Q: What are the two sequences?

A: The target is a bacterial Cu-Zn superoxide dismutase: MKKLPVIFTSFILSISTSYAAEVIAKIYTTDGSHQLLGQVVFKDTEYGLLISPDLKDLPPGPHGLHLHQHPDCGDKGMEAGGHFDPQKTGTHRGPYGQGHLGDLPVLYVNKNGTANTITLAPRLKTSNLQNMSVMIHAGGDNYSDNPELGGGGARIACGVINKD

The starting minibinder is: QEEEQEEEELEILIKIYITYYKERKKYKKKGDSEEDAAAAANLKDQMKNILEIILFALKKRLQ

The predicted pose of the binder on its target:
């Protein structure tokens, strides 16, 4: 049985898709050069916040990735403040735990310095992202308080998310 | 429309699971450092959480 494709070509009139909300953060180095490294795209899904990095020129390996409470990457990222913690948990537990809401899945950087691995943060929506910053840390993240804040350490790249 | 979006999201979840599996293999092969062991354990926990979401999504589709 063969298809009749000609009949179907003129039927797509309108797609009543509500666009899933999408937020883009441009990411720059914090070292004063303000080198653009690329972007991270955040998108709502039924299962949480989809995180799609498109970054380059980063050190290979795992890096801590967090939402910080202020939309300000100044002073080598220190103006961003601490990890987003609206429930005042005071704990660092990663994306599936019950600590800082801003604790995202680790950013994985390939040997060639690119980061393009999609991850999911189940506790977040794009509506949570307004007026914050996205921070990439020098070290990784073991999703615990020991070492402090999961071990990320220095803030090496940052992007501001403005309200819109 | 809704069924197509659910299928796309399920495929993305499966890709995330596979990605975590591949990343975990890197740290298991590197061997013995406490940092590598912690990374492998962390990725195993993430795989478990993503799998639970996948199973929930599949159950919803089969109902």
């Amino acid at each position: 049985m063969k298809k009749l494709p000609v009949i179907f070509t003129s039927f797509i009139l309108s797609i009543s898709t509500s666009y899933a909300a999408e937020v883009i953060a441009k990411i720059y180095t914090t070292d004063g050069s303000h080198q653009l490294l690329g972007q991270v795209v955040f998108k709502d899904t039924e299962y949480g916040l989809l995180i799609s990095p498109d970054l380059k020129d980063l050190p290979p390996g795992p890096h801590g990735l967090h939402l910080h409470q202020h939309p300000d990457c100044g002073d080598k990222g220190m103006e961003a403040g601490g990890h987003f913690d609206p429930q005042k948990t005071g704990t660092h537990r990663g994306p599936y735990g019950q600590g800082h809401l801003g604790d995202l899945p680790v950013l994985y950087v390939n040997k060639n310095g690119t980061a393009n691995t999609i991850t999911l943060a189940p506790r977040l929506k794009t509506s949570n992202l307004q007026n914050m910053s996205v921070m990439i840390h020098a070290g990784g993240d073991n999703y615990s308080d020991n070492p402090e804040l999961g071990g990320g350490g220095a803030r090496i790249a940052c992007g501001v998310i403005n309200k819109d | 429309q809704e069924e197509e979006q659910e299928e796309e999201e399920l495929e993305i979840l499966i890709k995330i699971y596979i990605t975590y599996y591949k990343e975990r293999k890197k740290y298991k092969k590197k061997g013995d450092s406490e940092e590598d062991a912690a990374a492998a354990a962390n990725l195993k926990d993430q795989m478990k959480n993503i799998l639970e979401i996948i199973l929930f999504a599949l159950k919803k589709r089969l109902q």

Q: Where do they meet?

A: Two binder helices lie across target strands bearing Leu50, Thr119 and Leu120, and loops bearing Glu46, Tyr47, Tyr96, Tyr108 and Tyr143. All structures and binding effects here are computed, not measured, and may be mistaken.

Q: The binder's Ile50 rests against target Leu120. Does phenylalanine in its place improve affinity?

A: No, predicted affinity is poorer, and the binder has no reliable placement. The ring may be too bulky here.

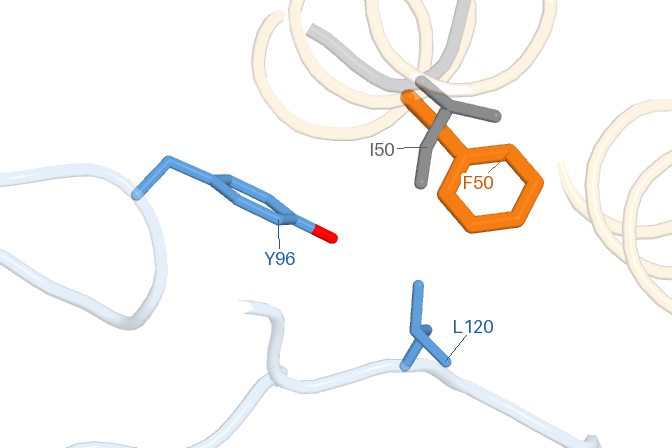
Phenylalanine in place of Ile50 near target Tyr96 and Leu120, with the old side chain gray, the new orange and target residues blue. Throughout, dashed lines are the polar contacts of just the one model drawn; the description keeps to bonds found in a majority of the models.

Q: Which way does binding move with isoleucine in place of Gln1, which makes no lasting contact, and phenylalanine in place of Tyr27, which touches target Pro62?

A: Downward, in the prediction. Ile1 stays free and Phe27 still meets Pro62, so the contacts don't explain it.

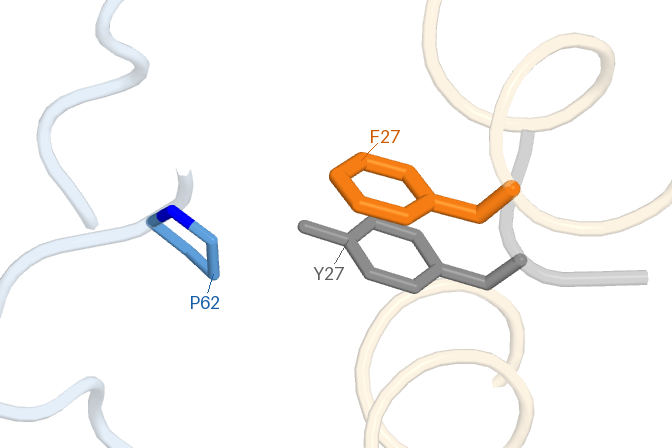
Phenylalanine in place of Tyr27, beside target Pro62.

Q: Tyr20 lies on target Thr119, and Glu23 grazes target Tyr108. Weaker or stronger with tryptophan in place of Tyr20 and alanine in place of Glu23?

A: Much weaker, as modelled, with no dependable binding position. Tryptophan may crowd the strand, but either change could be responsible.

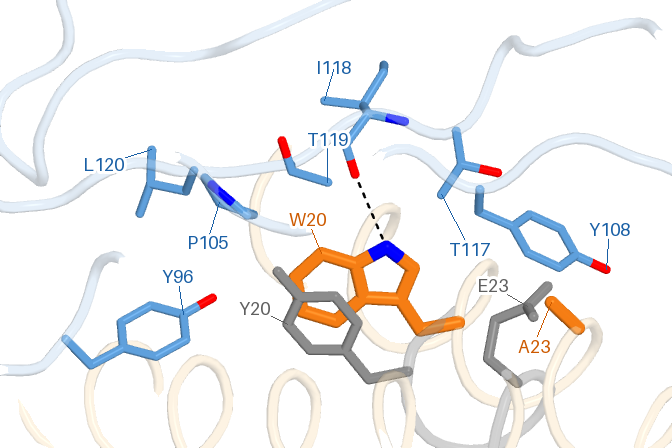
Tryptophan in place of Tyr20 and alanine in place of Glu23, near target Tyr108 and Thr119.

Q: What is the verdict on histidine in place of Tyr27, by target Pro62, with lysine in place of Ile50, by target Leu120?

A: Very unfavourable; predicted binding falls sharply and the placement becomes uncertain. A charge against leucine is plausibly costly, though histidine may contribute.

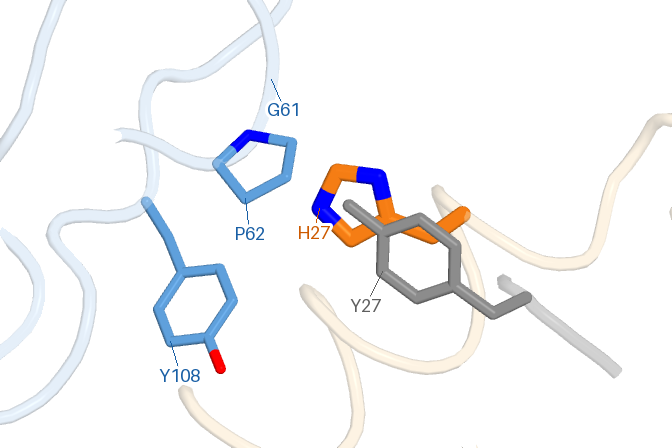
Histidine in place of Tyr27, overlaid on the earlier pose near target Pro62 and Tyr108.

Q: Ile16 contacts target Ile118, and Asn42 target Tyr143. Is affinity better with histidine in place of Ile16 and phenylalanine in place of Asn42?

A: No, computed affinity is far poorer, with no trustworthy pose. Polarity at 16 or bulk at 42 could be the cause.

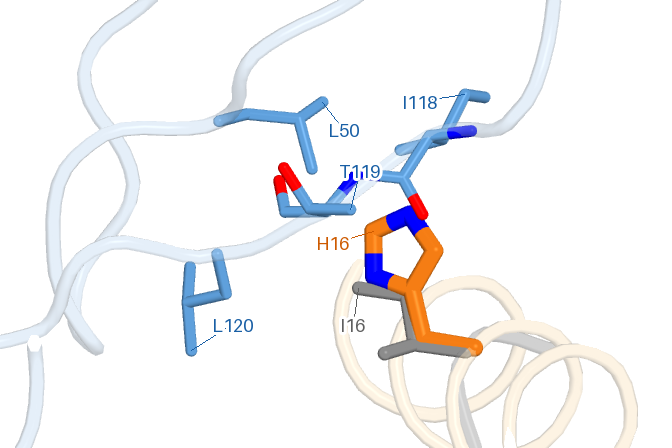
Histidine in place of Ile16, overlaid on the earlier pose near target Leu50 and Ile118.

Q: Ala38 has no consistent target contact. Where does binding go with glutamine in its place?

A: Nowhere; the prediction stays flat. Gln38 reaches target Asn142, apparently to little benefit, and the starting design stands.

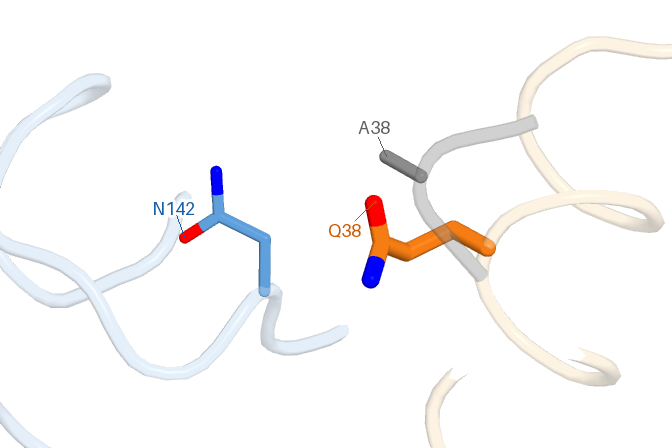
Glutamine in place of Ala38, beside target Asn142.

Q: Weaker or stronger with threonine alone in place of Asn42, which sits against target Tyr143?

A: Stronger, by prediction, making this the best design so far. Thr42 keeps Tyr143 and adds target Asn142. Its compact side chain, with a methyl and a hydroxyl, probably suits this partly polar loop.

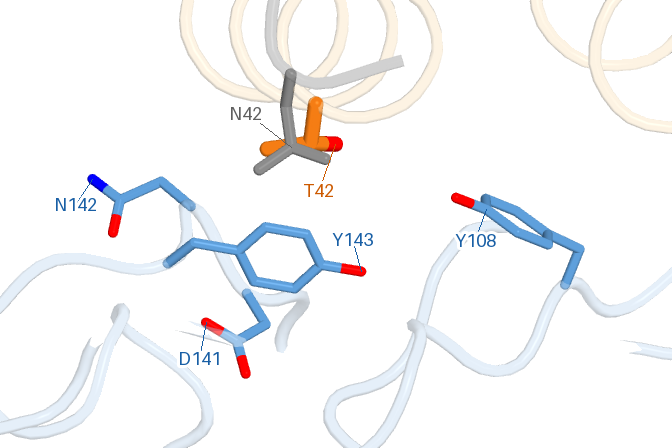
Threonine in place of Asn42, near target Asp141, Asn142 and Tyr143.

Q: Gln5 is free of the target, while Gln46 touches target Tyr96 and hydrogen-bonds to target Tyr143. What verdict for valine in place of each?

A: Strongly unfavourable; expected binding drops and no clear pose emerges. Valine lacks Gln46's reach and hydrogen bonding, the likelier cause, though neither change is isolated.

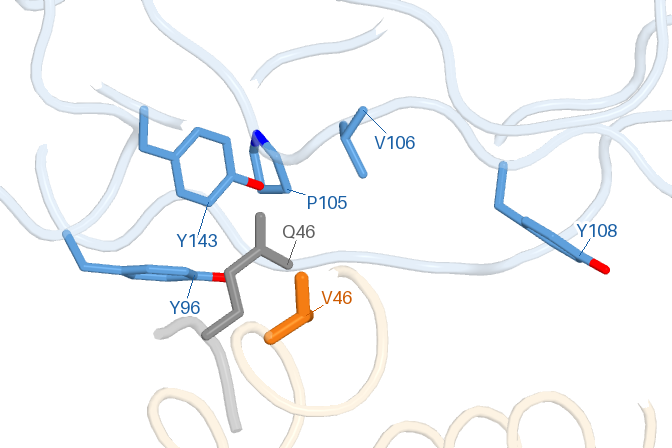
Valine in place of Gln46, near target Tyr96, Tyr108 and Tyr143.

Q: With Thr42 present, Ala38 just brushes target Asn142. Does glutamine in place of Ala38 improve affinity here?

A: Yes, predicted affinity is better, and the change is kept. Gln38 takes over the Asn142 contact from Thr42. Since it was neutral before, its value seems to depend on that neighbour, one helical turn away.

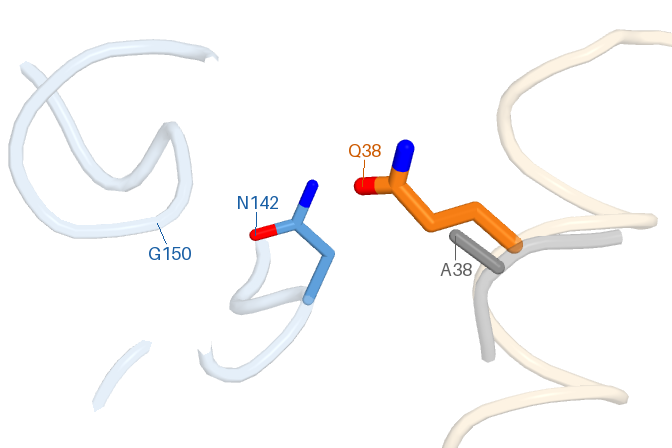
Glutamine in place of Ala38, near target Asn142 and Gly150.

Q: Leu13 leans on target Tyr47. Which direction with isoleucine in its place?

A: Downward, as computed. Ile13 touches both Tyr47 and target Leu120, but binder Thr19 loses target Thr117. Branching next to the backbone may fit this helix less well.

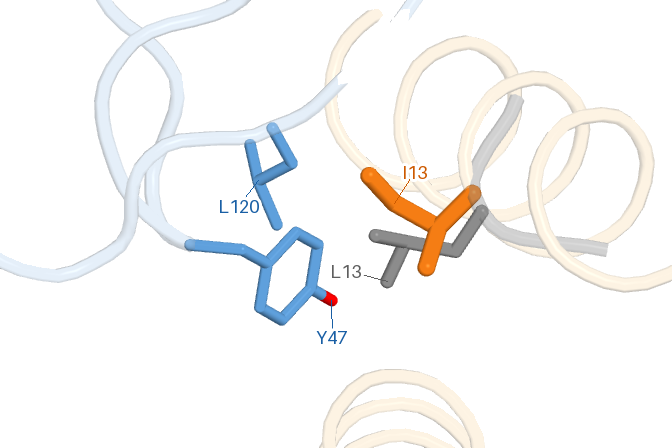
Isoleucine in place of Leu13, near target Tyr47 and Leu120.

Q: Lys26 skims target Asn110. Weaker or stronger with histidine in its place?

A: Neither, in the model. His26 holds no contact, and binder Glu23 comes off target Tyr108. Position 26 looks peripheral, and lysine stays.

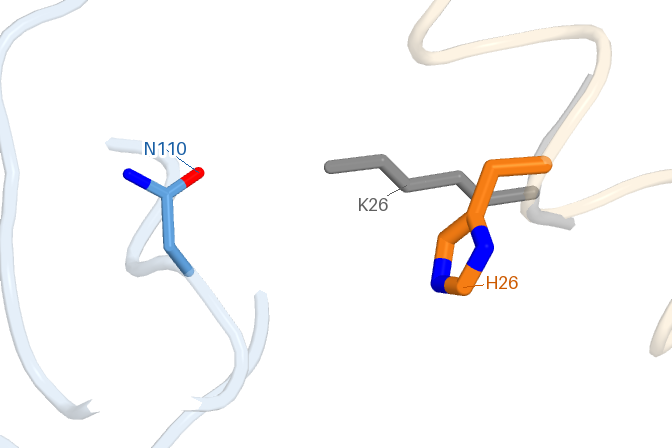
Histidine in place of Lys26, near target Asn110.

Q: Glu23 now rests on target Tyr108, and Asp45 hardly reaches target Tyr96 and Tyr143. Your verdict on glutamine in place of Glu23 with isoleucine in place of Asp45?

A: Favourable; predicted binding rises, and both carry forward. Gln23 keeps Tyr108 and hydrogen-bonds to target Thr117, while Ile45 settles against both its tyrosines. Binder Phe56 gains target Tyr47, and binder Thr19 loses Thr117. Uncharged side chains probably suit these aromatic surroundings, but the credit can't be divided.

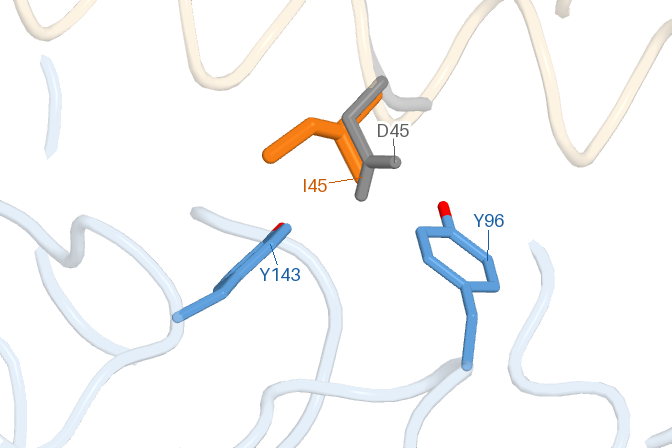
Isoleucine in place of Asp45, near target Tyr96 and Tyr143.

Q: Ala39 grazes target Pro62 and Tyr108, and Phe56 lies on target Tyr47. Does valine in place of each beat the best design so far?

A: No, modelled affinity is about equal, so neither is kept. Val39 meets Pro62, Val56 scarcely reaches Tyr47, and binder Ile45 loses target Tyr143. Gains and losses may cancel.

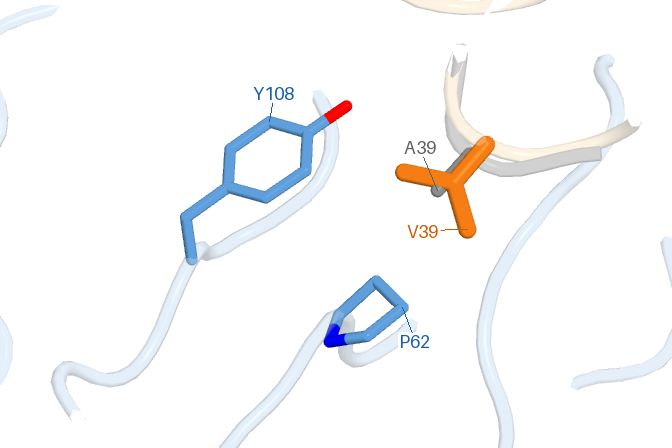
Valine in place of Ala39, near target Pro62 and Tyr108.

Q: Ala57 also sits against target Tyr47. How does binding move with tyrosine in its place?

A: Steeply downward, in the prediction. The binder shifts, Tyr57 finds no stable contact, and binder Phe56 leaves Tyr47. There is probably no room for a ring.

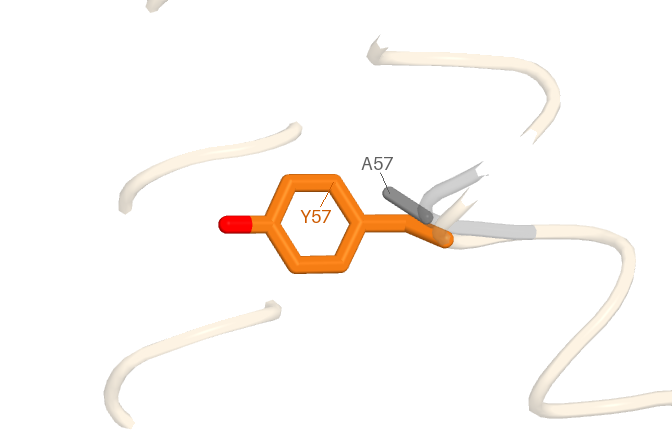
Tyrosine in place of Ala57, with the old binder overlaid on the new pose and no target residue near enough to draw.

Q: Weaker or stronger with lysine in place of Phe56, target Tyr47's other neighbour?

A: Neither, as predicted binding goes. Lys56 lets go of the target, while binder Leu13 gains target Leu120. As with valine, the ring seems dispensable, though Phe56 remains.

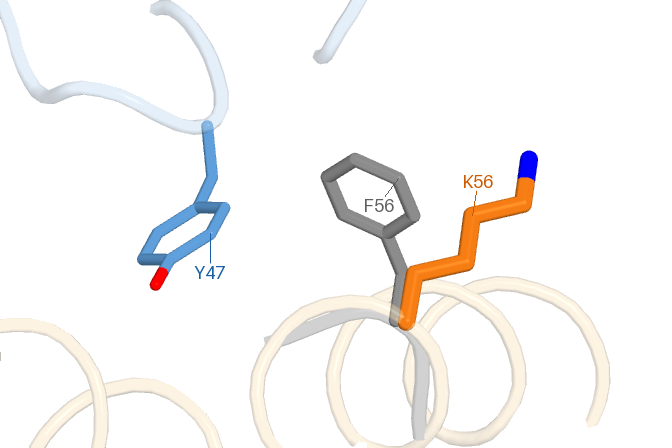
Lysine in place of Phe56, near target Tyr47.

Q: What verdict for phenylalanine in place of Leu13, which contacts target Tyr47?

A: Neutral; computed binding is flat, and leucine stays. Phe13 spans target Thr45, Tyr47 and Leu120. Binder Tyr20 and Gln23 gain packing against target Thr117, and Tyr20 hydrogen-bonds to target Ile118's backbone. But binder Ile16 loses target Thr119, and Gln23 and Tyr27 lose target Tyr108, so the helix seems merely to trade contacts.

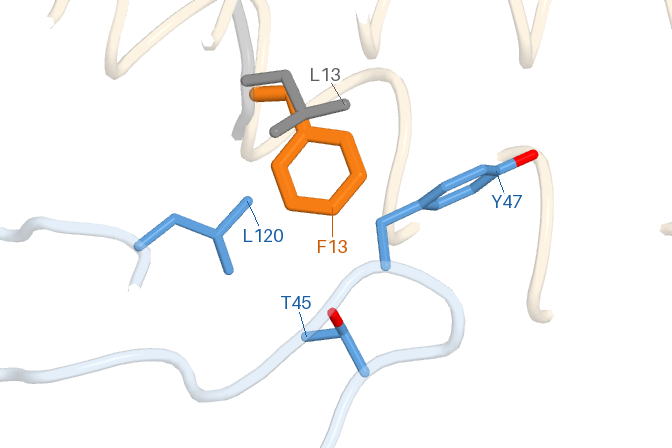
Phenylalanine in place of Leu13, near target Thr45, Tyr47 and Leu120.

Q: Glu6 lies close to the like charge of target Glu46. Does lysine in its place improve affinity?

A: No, expected affinity is about equal. Lys6 only brushes Glu46, forming no salt bridge, and binder Phe56 loses target Tyr47. The repulsion may be mild.

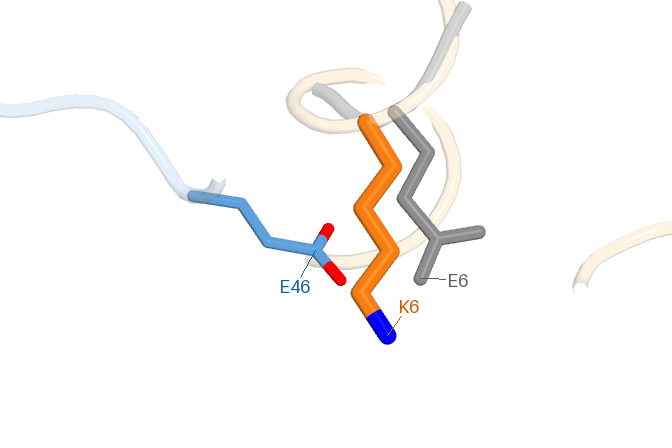
Lysine in place of Glu6, near target Glu46.

Q: Which direction with tyrosine in place of that same Glu6, beside target Glu46?

A: Nowhere; predicted binding is level. Tyr6 makes glancing contact with target Glu46 and Tyr47. This position is probably too exposed to matter much, and glutamate stays.

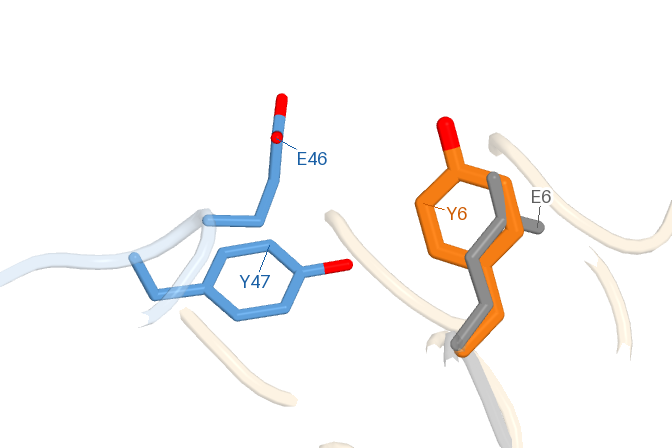
Tyrosine in place of Glu6, near target Glu46 and Tyr47.

Q: Leu43 rests on target Tyr108, and Asn49 on target Tyr96. Weaker or stronger with glutamine in place of Leu43 and aspartate in place of Asn49?

A: Far weaker, as modelled. Both keep their partners, and Gln43 even hydrogen-bonds to Tyr108. But binder Gln46 loses its own hydrogen bond to Tyr108, Ile45 loses Tyr96, and Phe56 loses target Tyr47. Added polarity or charge may unsettle the tyrosine cluster; either change could be responsible.

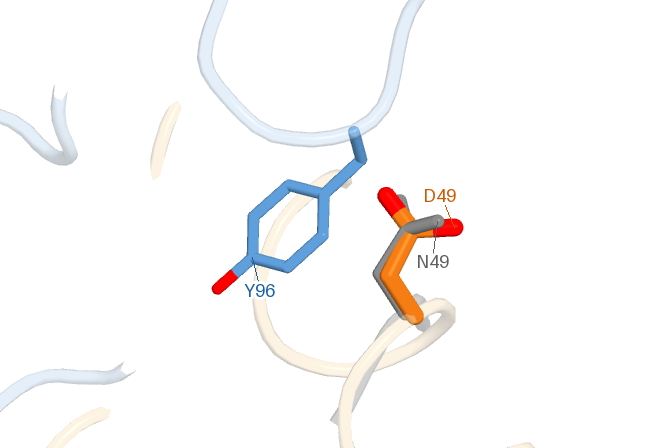
Aspartate in place of Asn49, beside target Tyr96.

Q: Which design is best overall?

A: The one with Gln23, Gln38, Thr42 and Ile45. It is predicted to bind far better than the start, with a confidently modelled interface in which Thr42 also hydrogen-bonds to target Asp141's backbone.

Its sequence is: QEEEQEEEELEILIKIYITYYKQRKKYKKKGDSEEDAQAAATLKIQMKNILEIILFALKKRLQ

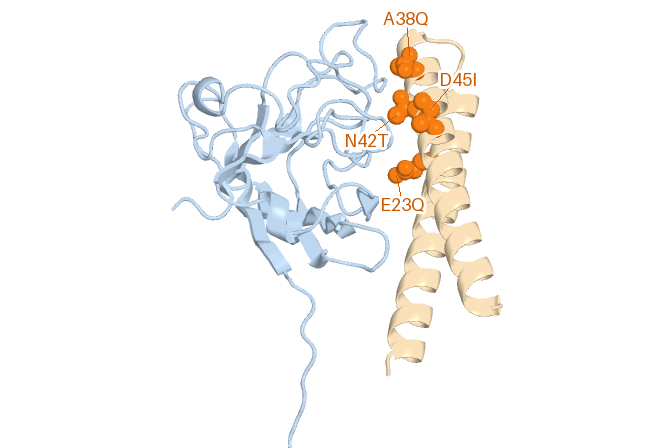
The final complex, with the target pale blue, the binder pale orange and side chains that differ from the start as orange spheres.

Q: What does this target want from a binder?

A: The predictions favour hydrophobic side chains of moderate size over the strands: binder Ile12 on target Leu50, Ile16 on target Ile118 and Thr119, and Ile50 on target Leu120, with Tyr20 alongside. Around target Tyr47, they favour Leu13 or Phe13, Ile53 and a small Ala57.

Against target Tyr96, Tyr108 and Tyr143, they favour an uncharged mix: Leu43 and Ile45 for packing, Gln23 and Gln46 for hydrogen bonds, and Asn49, though the changes here all came in pairs. Thr42 with Gln38 suits the loop around target Asn142. Binder Lys60 keeps a salt bridge to target Glu46, while binder positions 6, 26 and 56 look tolerant.

The predictions argue against rings at binder positions 50 and 57, isoleucine at 13 and, less certainly, polar or charged replacements for the hydrophobic residues at 16, 43 and 50.